The target is a thioredoxin-dependent peroxiredoxin from Bacillales.

Target sequence: MNRLQLGDLAPSFSLPRAEGGEYSLQQDITERPGWRFVIFFRGSWCPVCNEELQEIQDSLSYFEGKDIHFTALSTDNQQDLKDMKDKHSLTFPVLADATEDILKQYGVYYHGEDSPYEDHGIHGEPAYYLLDEEGKIMYQQQQTSPFGRPHAKELRKIAAYIRKNLK

Starting nanobody, numbered sequentially along its chain: EVQLVESGGGLVQPGGSLRLSCAASDYTDSIVDDGWYRQAPGKGREFVAAIDFDGRLYYADSVKGRFTISRDNSKNTVYLQMNSLRAEDTAVYYCAAEVLGYDYEIYWGQGTQVTVSS

Modelled complex:
């Protein structure tokens, strides 16, 4: 499996939005100009994921004010993700039904039938990608478990550092 | 440690103007951003405007065209000129310094009240 490199264009995808309709990464880059974090999470059933998405929402005004957008996605189903989005009053895109193929294209760990331990069935693990205004990868991080995430403060630090040091 | 003091808040009628000031003490080359945030009663603190180390300007959509951020480096002071004020601009306004040194921190002033009322 080829690893995504910094400067590569992030793989394209289109997926259902939690609240209905379709989301396209390429279309979003055009409609919401700026940088964006693309975040893979485990599912609505994961308490740590719920806390993380709420923490991102709490910092969203900072990011949006700096033209940094968020999109979050998981393999979880549309109705459960809509319930989660409503519960936390999330205002950034939350996408459902991510496929194993999308996870593989990004290098996201897929906890499937071949995994060495059982953990809430089949799903993806957290991963984080910061994209520039053209969709090129400026930062990436992948987890193989629910723990070790960067959290919102670290994401702010990552974006600030990269922007300060742009060539 | 950066210390920030806001001034210039007050009561103003709709359509009026105010100019907020934020004086910084103990400033450092590690400051990457100076900005303004606001918090209305019962709401979270929201971004208003920022000026970064390169002089690039950022504005929330709700204030674009009405608010202008500027900085006077000789006085270590950041300004927010607020024109065409509306009732929904009523809030406590906080200045902030985003510092990226050994670690990452945002330092806040104590806030200044802006009230837009007939």
């Amino acid at each position: 499996m080829n690893r995504l490199q910094l400067g590569d264009l992030a793989p394209s995808f289109s997926l259902p939005r939690a609240e209905g309709g379709e989301y396209s990464l390429q279309q979003d880059i055009t409609e919401r100009p700026g940088w964006r974090f693309v975040i893979f999470f485990r599912g609505s059933w994961c308490p740590v994921c719920n806390e993380e998405l709420q923490e991102i929402q709490d910092s969203l005004s900072y990011f949006e004010g700096k033209d940094i957008h968020f999109t979050a996605l998981s393999t979880d189903n549309q109705q459960d993700l809509k319930d989660m989005k409503d519960k936390h009053s999330l205002t950034f895109p939350v996408l459902a039904d991510a496929t194993e193929d999308i996870l593989k294209q990004y290098g996201v760990y897929y906890h499937g039938e071949d995994s060495p331990y059982e953990d809430h069935g089949i799903h993806g693990e957290p991963a984080y990608y910061l994209l520039d205004e053209e969709g090129k990868i400026m930062y990436q991080q992948q987890q193989t478990s629910p723990f070790g995430r960067p959290h919102a403060k670290e994401l702010r630090k990552i974006a600030a550092y990269i922007r300060k040091n742009l060539k | 440690e950066v210390q920030l003091v806001e001034s210039g808040g007050g009561l103003v009628q709709p359509g009026g103007s105010l100019r907020l000031s934020c004086a910084a003490s103990d400033y450092t080359d590690s400051i990457v951003d100076d900005g303004w945030y606001r918090q209305a009663p019962g709401k979270g603190r929201e971004f208003v405007a920022a000026i970064d180390f390169d002089g690039r300007l950022y504005y929330a959509d709700s204030v674009k065209g009405r608010f202008t951020i500027s900085r006077d480096n000789s006085k270590n002071t950041v300004y927010l000129q607020m024109n065409s004020l509306r009732a929904e601009d009523t809030a406590v306004y906080y200045c902030a310094a985003e510092v990226l040194g050994y670690d990452y921190e945002i330092y806040w002033g104590q806030g200044t009240q802006v009230t837009v009322s007939s």

Nothing here is measured in a lab: every structure is computed, and each effect is judged from the predicted interface.

The first design makes the substitution Asp103Glu in the binder's CDR3, where the aspartate forms a salt bridge with target Lys157. The change is predicted to be tolerated, with no gain, so the starting nanobody remains the template for further substitutions. Glu103 has no lasting contact, suggesting that the bridge is dispensable.

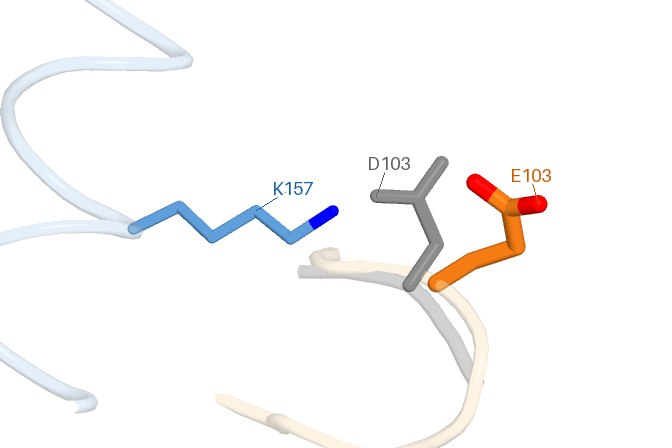
Asp103Glu beside target Lys157, with the old side chain gray, the new one orange and the target's residue blue. These views use one predicted model apiece and draw its polar contacts as dashes; only those that persist from model to model count as bonds in the text.

Asp103Leu replaces the same partner of target Lys157 with a hydrophobic side chain. This is predicted to be severely damaging, and the binder can no longer be placed reliably. Since glutamate manages without the bridge, the position may simply need a polar or acidic residue.

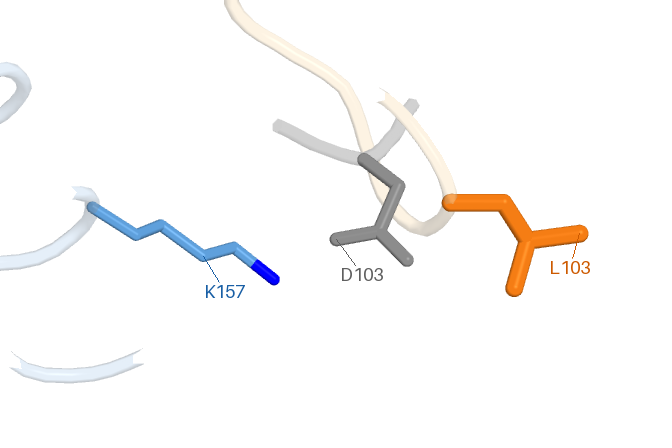
Asp103Leu laid onto the earlier design's pose, with target Lys157.

Tyr102Arg alters a neighboring CDR3 residue that has no stable hold on the target. The prediction is advantageous, and this design becomes the template. Arg102 makes no steady contact either, while binder Tyr58 gains packing on target Gly65 and binder Val32 leaves target Lys164. These shifts do not clearly explain the gain.

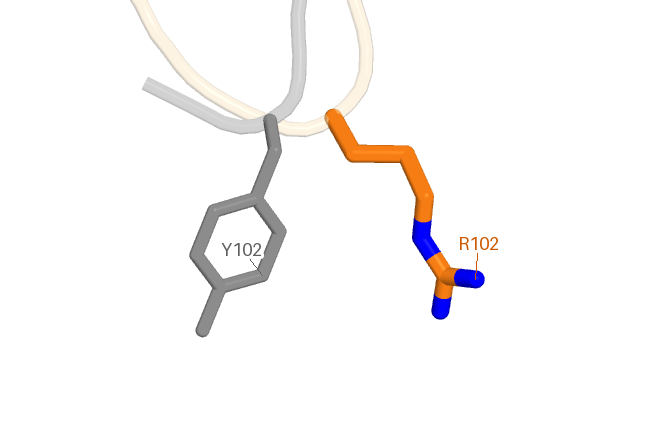
Tyr102Arg, with no target residue near enough to draw.

Next comes Ile106Trp in CDR3, where isoleucine only grazes target Arg156. It is predicted to be highly damaging. No dependable binding arrangement emerges, perhaps because tryptophan's double ring is too large for the space.

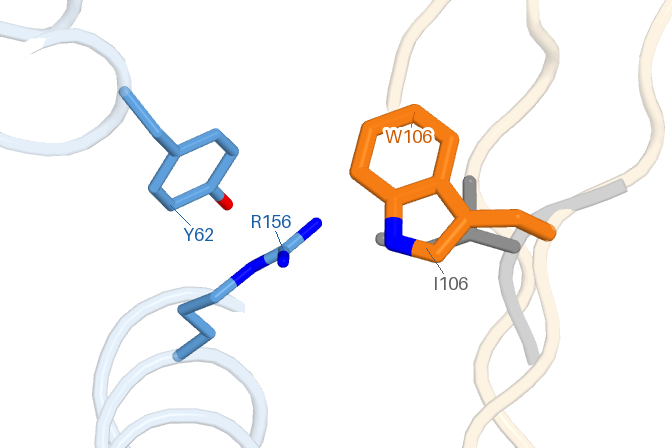
Ile106Trp with target Tyr62 and Arg156.

Glu98Ile and Tyr104Thr arrive together in CDR3. Glu98 packs against and hydrogen-bonds to target Tyr62 and forms a salt bridge with target Lys66, while Tyr104 rests on the target's helical Lys153, Arg156 and Lys157. Heavy damage is predicted, leaving the binder's position uncertain. Losing either the charge pair or the broad ring could be responsible.

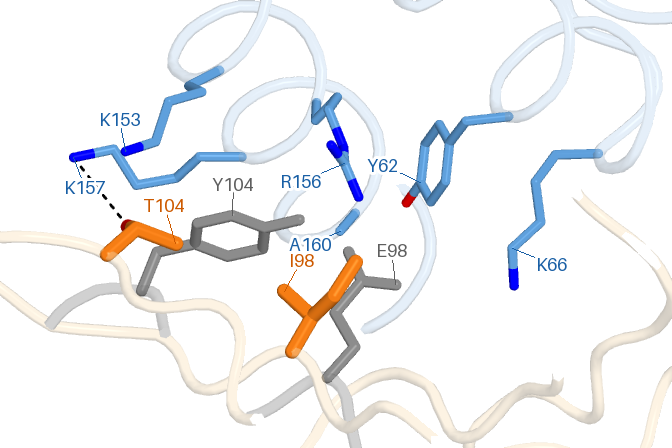
Glu98Ile and Tyr104Thr with target Tyr62, Lys66, Lys153, Arg156, Lys157 and Ala160.

Another design combines Asp54Arg, at a CDR2 position without steady contacts, and Ile106Phe, at the position that grazes target Arg156. The pair is predicted to be advantageous and enters the template. Arg54 hydrogen-bonds to the backbone of target Leu166, Phe106 lies against target Tyr62, and binder Leu100 now reaches target Lys157. Phenylalanine may fit where tryptophan cannot, and arginine offers a long hydrogen-bond donor, but this design does not separate their contributions.

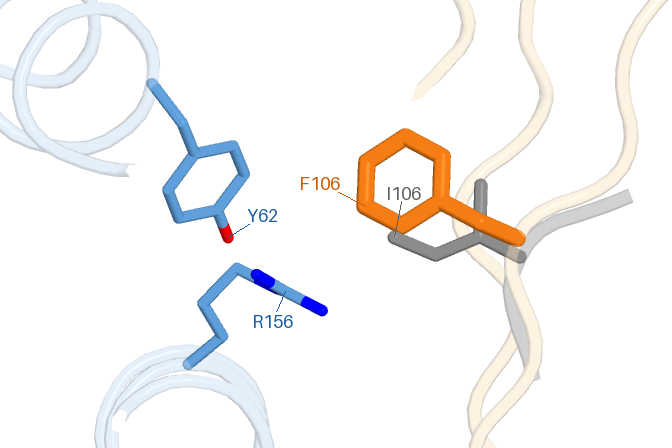
Ile106Phe with target Tyr62 and Arg156.

Phe106Val exchanges the ring lying on target Tyr62 for a small branched side chain. The computed effect is damaging. Val106 merely brushes target Arg156, and among other shifts binder Asp29 loses a backbone hydrogen bond to target Lys164 and binder Val32 moves from target Ala160 to Lys164. With Arg54 still present, this suggests that the phenyl ring contributes in its own right.

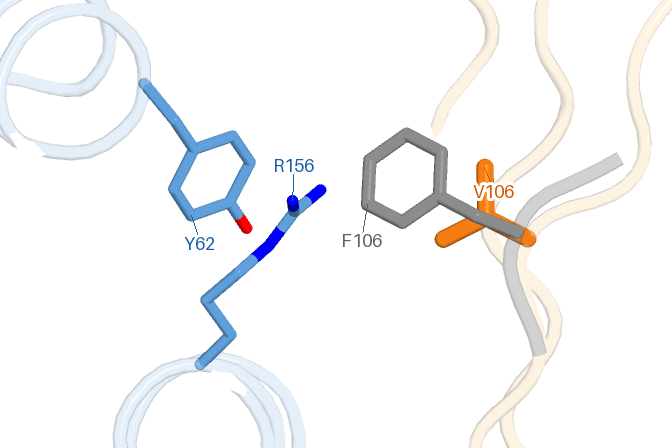
Phe106Val with target Tyr62 and Arg156.

In CDR2, Phe53Glu replaces a ring that leans on target Lys164. This is predicted to be damaging. Glu53 hardly reaches the lysine, and binder Asp29 again loses its hydrogen bond. An acid might seem a natural partner for lysine, but here covering the lysine's hydrocarbon stem appears more useful.

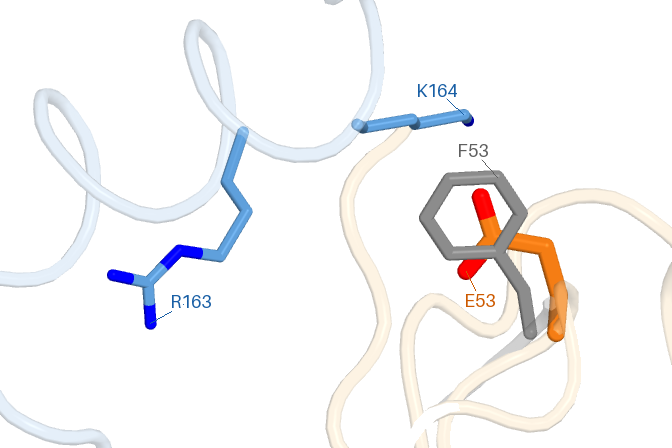
Phe53Glu with target Arg163 and Lys164.

Val32Met in CDR1 is paired with Glu98Leu. Val32 sits against target Ala160, and Glu98 engages target Tyr62 and Lys66. The combination is predicted to be very damaging and yields no trustworthy complex. Leucine, like isoleucine, cannot make glutamate's polar bonds, although the longer methionine could also be at fault.

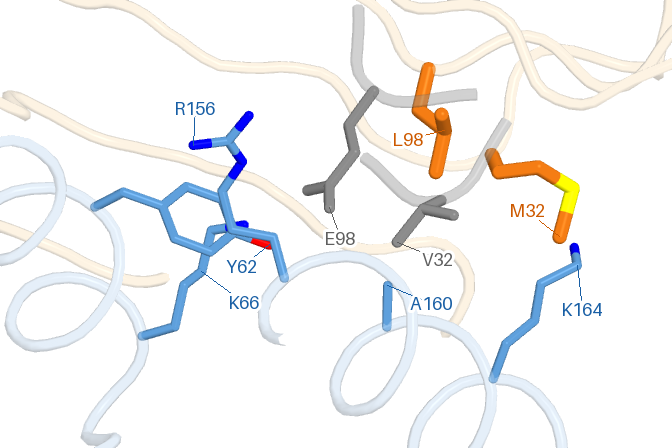
Val32Met and Glu98Leu laid onto the earlier design's pose, with target Tyr62, Lys66, Arg156, Ala160 and Lys164.

Arg56Lys swaps one positive residue for another at a CDR2 position with no persistent target contact. It comes out as advantageous in the prediction and joins the template. Lys56 finds no steady partner either, so the contacts leave this gain unexplained.

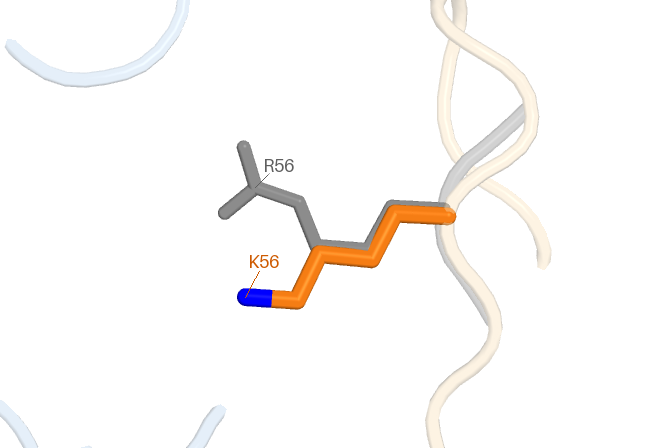
Arg56Lys, with no target residue near enough to draw.

Asp29Ser in CDR1 comes with Asp103Glu. The backbone of Asp29 hydrogen-bonds to target Lys164, while Asp103 has no steady contact in this template. Together they are predicted to be tolerated, without benefit, and are not kept. Ser29 only skims the lysine and Glu103 stays unengaged, so that hydrogen bond probably adds little.

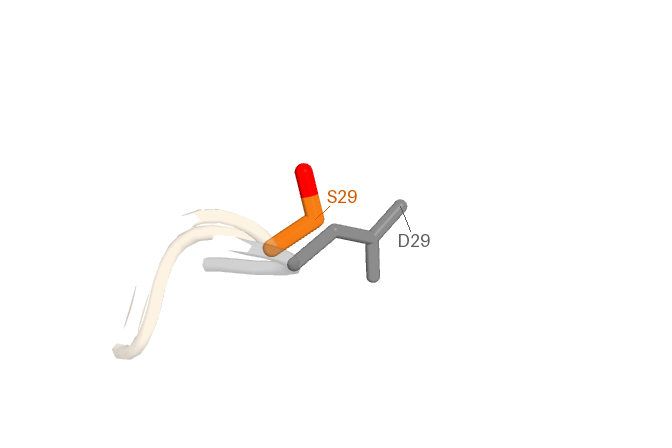
Asp29Ser, with no target residue near enough to draw.

Tyr58Ser shrinks a CDR2 side chain that lies against target Lys66. The predicted damage is large. Ser58 makes only glancing contact with target Gly65, binder Phe47 comes off target Lys66, and binder Tyr104 comes off target Lys153. The ring likely both covers Lys66 and helps seat the wider interface.

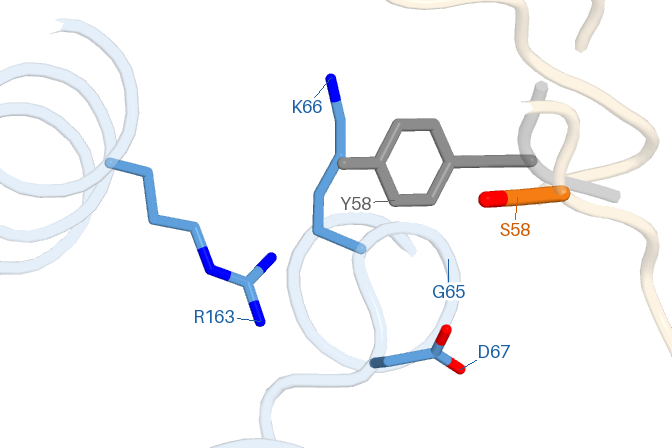
Tyr58Ser with target Gly65, Lys66, Asp67 and Arg163.

Phe53Arg and Tyr104Phe change two binder rings, the first resting on target Lys164 and the second on target Lys153, Arg156 and Lys157. This design is predicted to be strongly damaging. Arg53 still packs against Lys164, but Phe104 has no stable contact, and the binder's framework residue Phe47 parts from target Ser61. The tyrosine hydroxyl may matter, or arginine may be unwelcome beside a positive helix; the two effects cannot be separated.

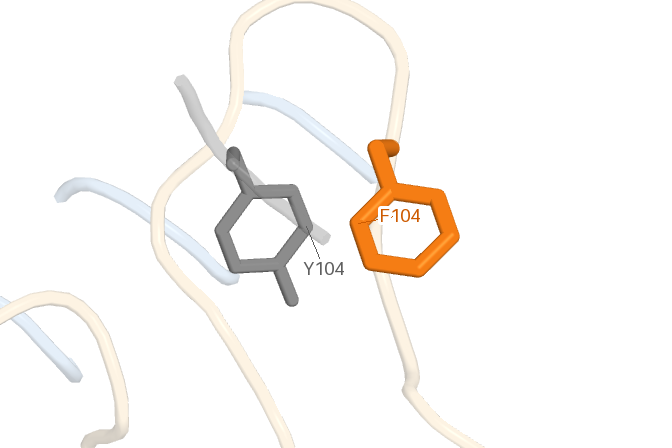
Tyr104Phe, with the old binder laid onto the new pose and no target residue near enough to draw.

Leu100Gly and Phe106Ser trim CDR3, where Leu100 covers target Lys157, Ala160 and Tyr161 and Phe106 meets target Tyr62. The prediction is for severe damage. Gly100 scarcely touches the target, Ser106 has no steady partner, and binder Tyr104 loses target Lys153 and Arg156. Binder Tyr37 picks up target Tyr62 and Lys66, apparently too little to replace the lost hydrophobic packing. Glycine may also loosen the loop.

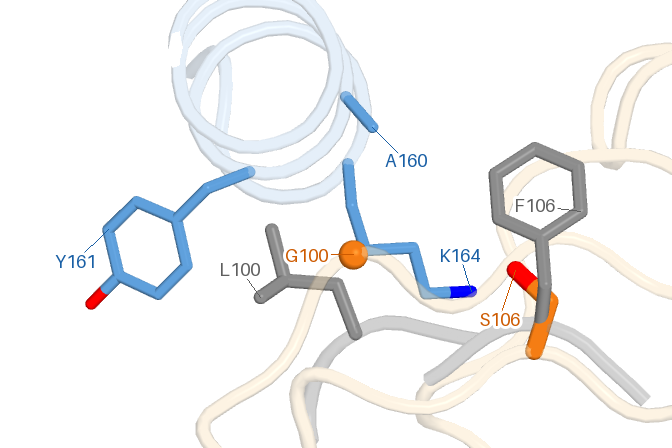
Leu100Gly and Phe106Ser with target Ala160, Tyr161 and Lys164, the old binder laid onto the new pose.

Asp29Asn removes the charge from the residue whose backbone bonds to target Lys164. It is predicted to be tolerated but neutral, and the template stands. The bond survives, as is plausible for one that does not use the binder's side chain.

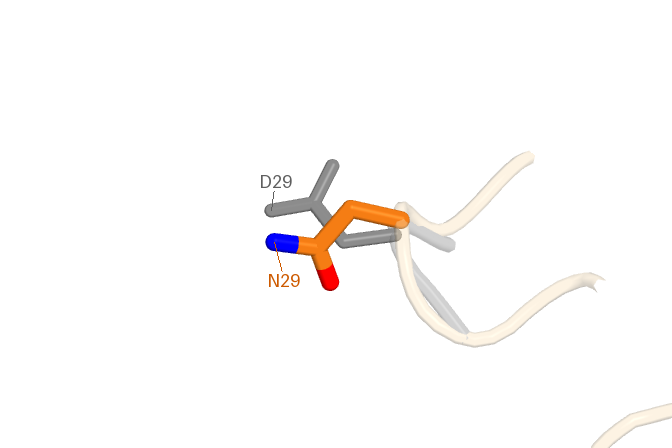
Asp29Asn, with no target residue near enough to draw.

Asp29Glu revisits that partner of target Lys164, alongside Asp33Gln, which alters a CDR1 residue salt-bridged to target Lys66. The modelled result is a tolerated change that leaves the template in place. Glu29 has no lasting contact, and Gln33 hydrogen-bonds to the backbone of target Gly65. Binder Phe47 and Glu98 lose their hydrogen bonds, but new packing on target Ser61, Glu64 and Asp67 may compensate.

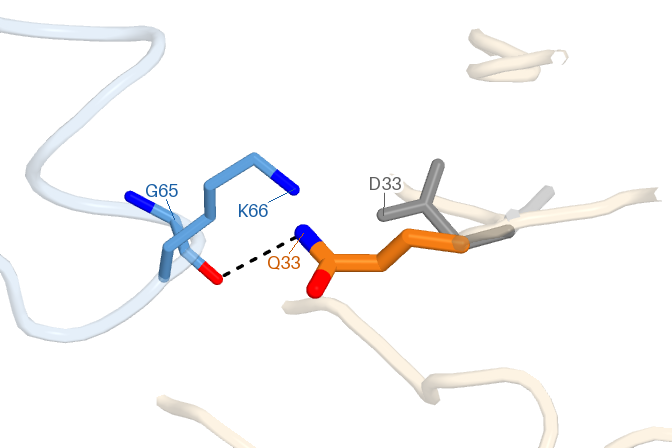
Asp33Gln with target Gly65 and Lys66.

Tyr58Glu puts an acid in place of the ring on target Lys66. It is predicted to be badly damaging, with no reliable placement of the binder. As with serine, the likely problem is the missing aromatic surface, which an opposite charge does not replace.

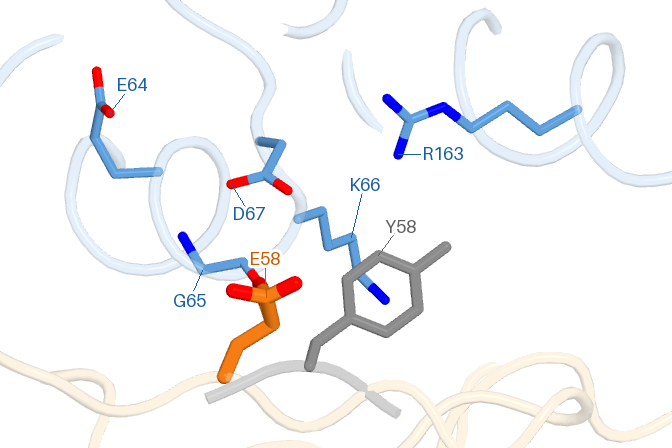
Tyr58Glu with target Glu64, Gly65, Lys66, Asp67 and Arg163.

The best design carries Asp54Arg, Arg56Lys, Tyr102Arg and Ile106Phe, and is predicted to be far better than the start, with a confidently modelled interface.

Its sequence: EVQLVESGGGLVQPGGSLRLSCAASDYTDSIVDDGWYRQAPGKGREFVAAIDFRGKLYYADSVKGRFTISRDNSKNTVYLQMNSLRAEDTAVYYCAAEVLGRDYEFYWGQGTQVTVSS

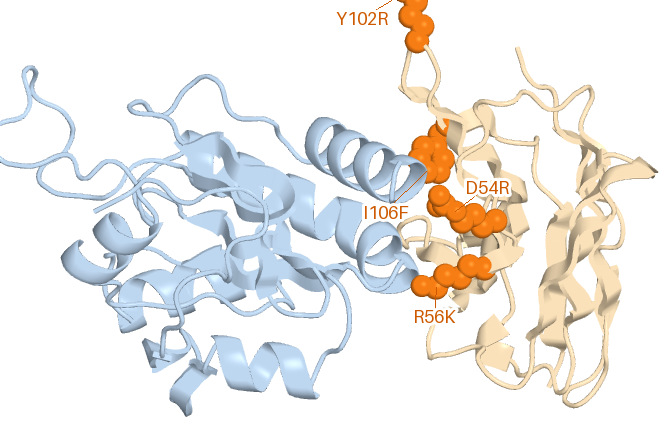
The whole final complex, with the target pale blue, the binder pale orange and the side chains that differ from the start as orange spheres.

Against this lysine-rich site, the predictions favor a binder that offers aromatic and hydrophobic surfaces, supported by a few polar bonds. The clearest cases are binder Tyr58 on target Lys66, Phe53 on target Lys164 and Phe106 on target Tyr62. Binder Leu100 and Tyr104, along the target helix from Lys153 to Tyr161, and Glu98, on target Tyr62 and Lys66, also look worth keeping, although they are changed only in pairs. Binder Phe47 covers target Ser61, Gly65 and Lys66 but is untested.

The favored binder also has Arg54, which ends up bonded to the backbone of target Arg163, and Lys56 and Arg102, which help without steady contacts. Its positions 29, 33 and 103 accept the polar replacements tried. The predictions argue against trading the rings at 53 or 58 for acids, shrinking the side chains at 58 or 106, and placing tryptophan at 106 or leucine at 103.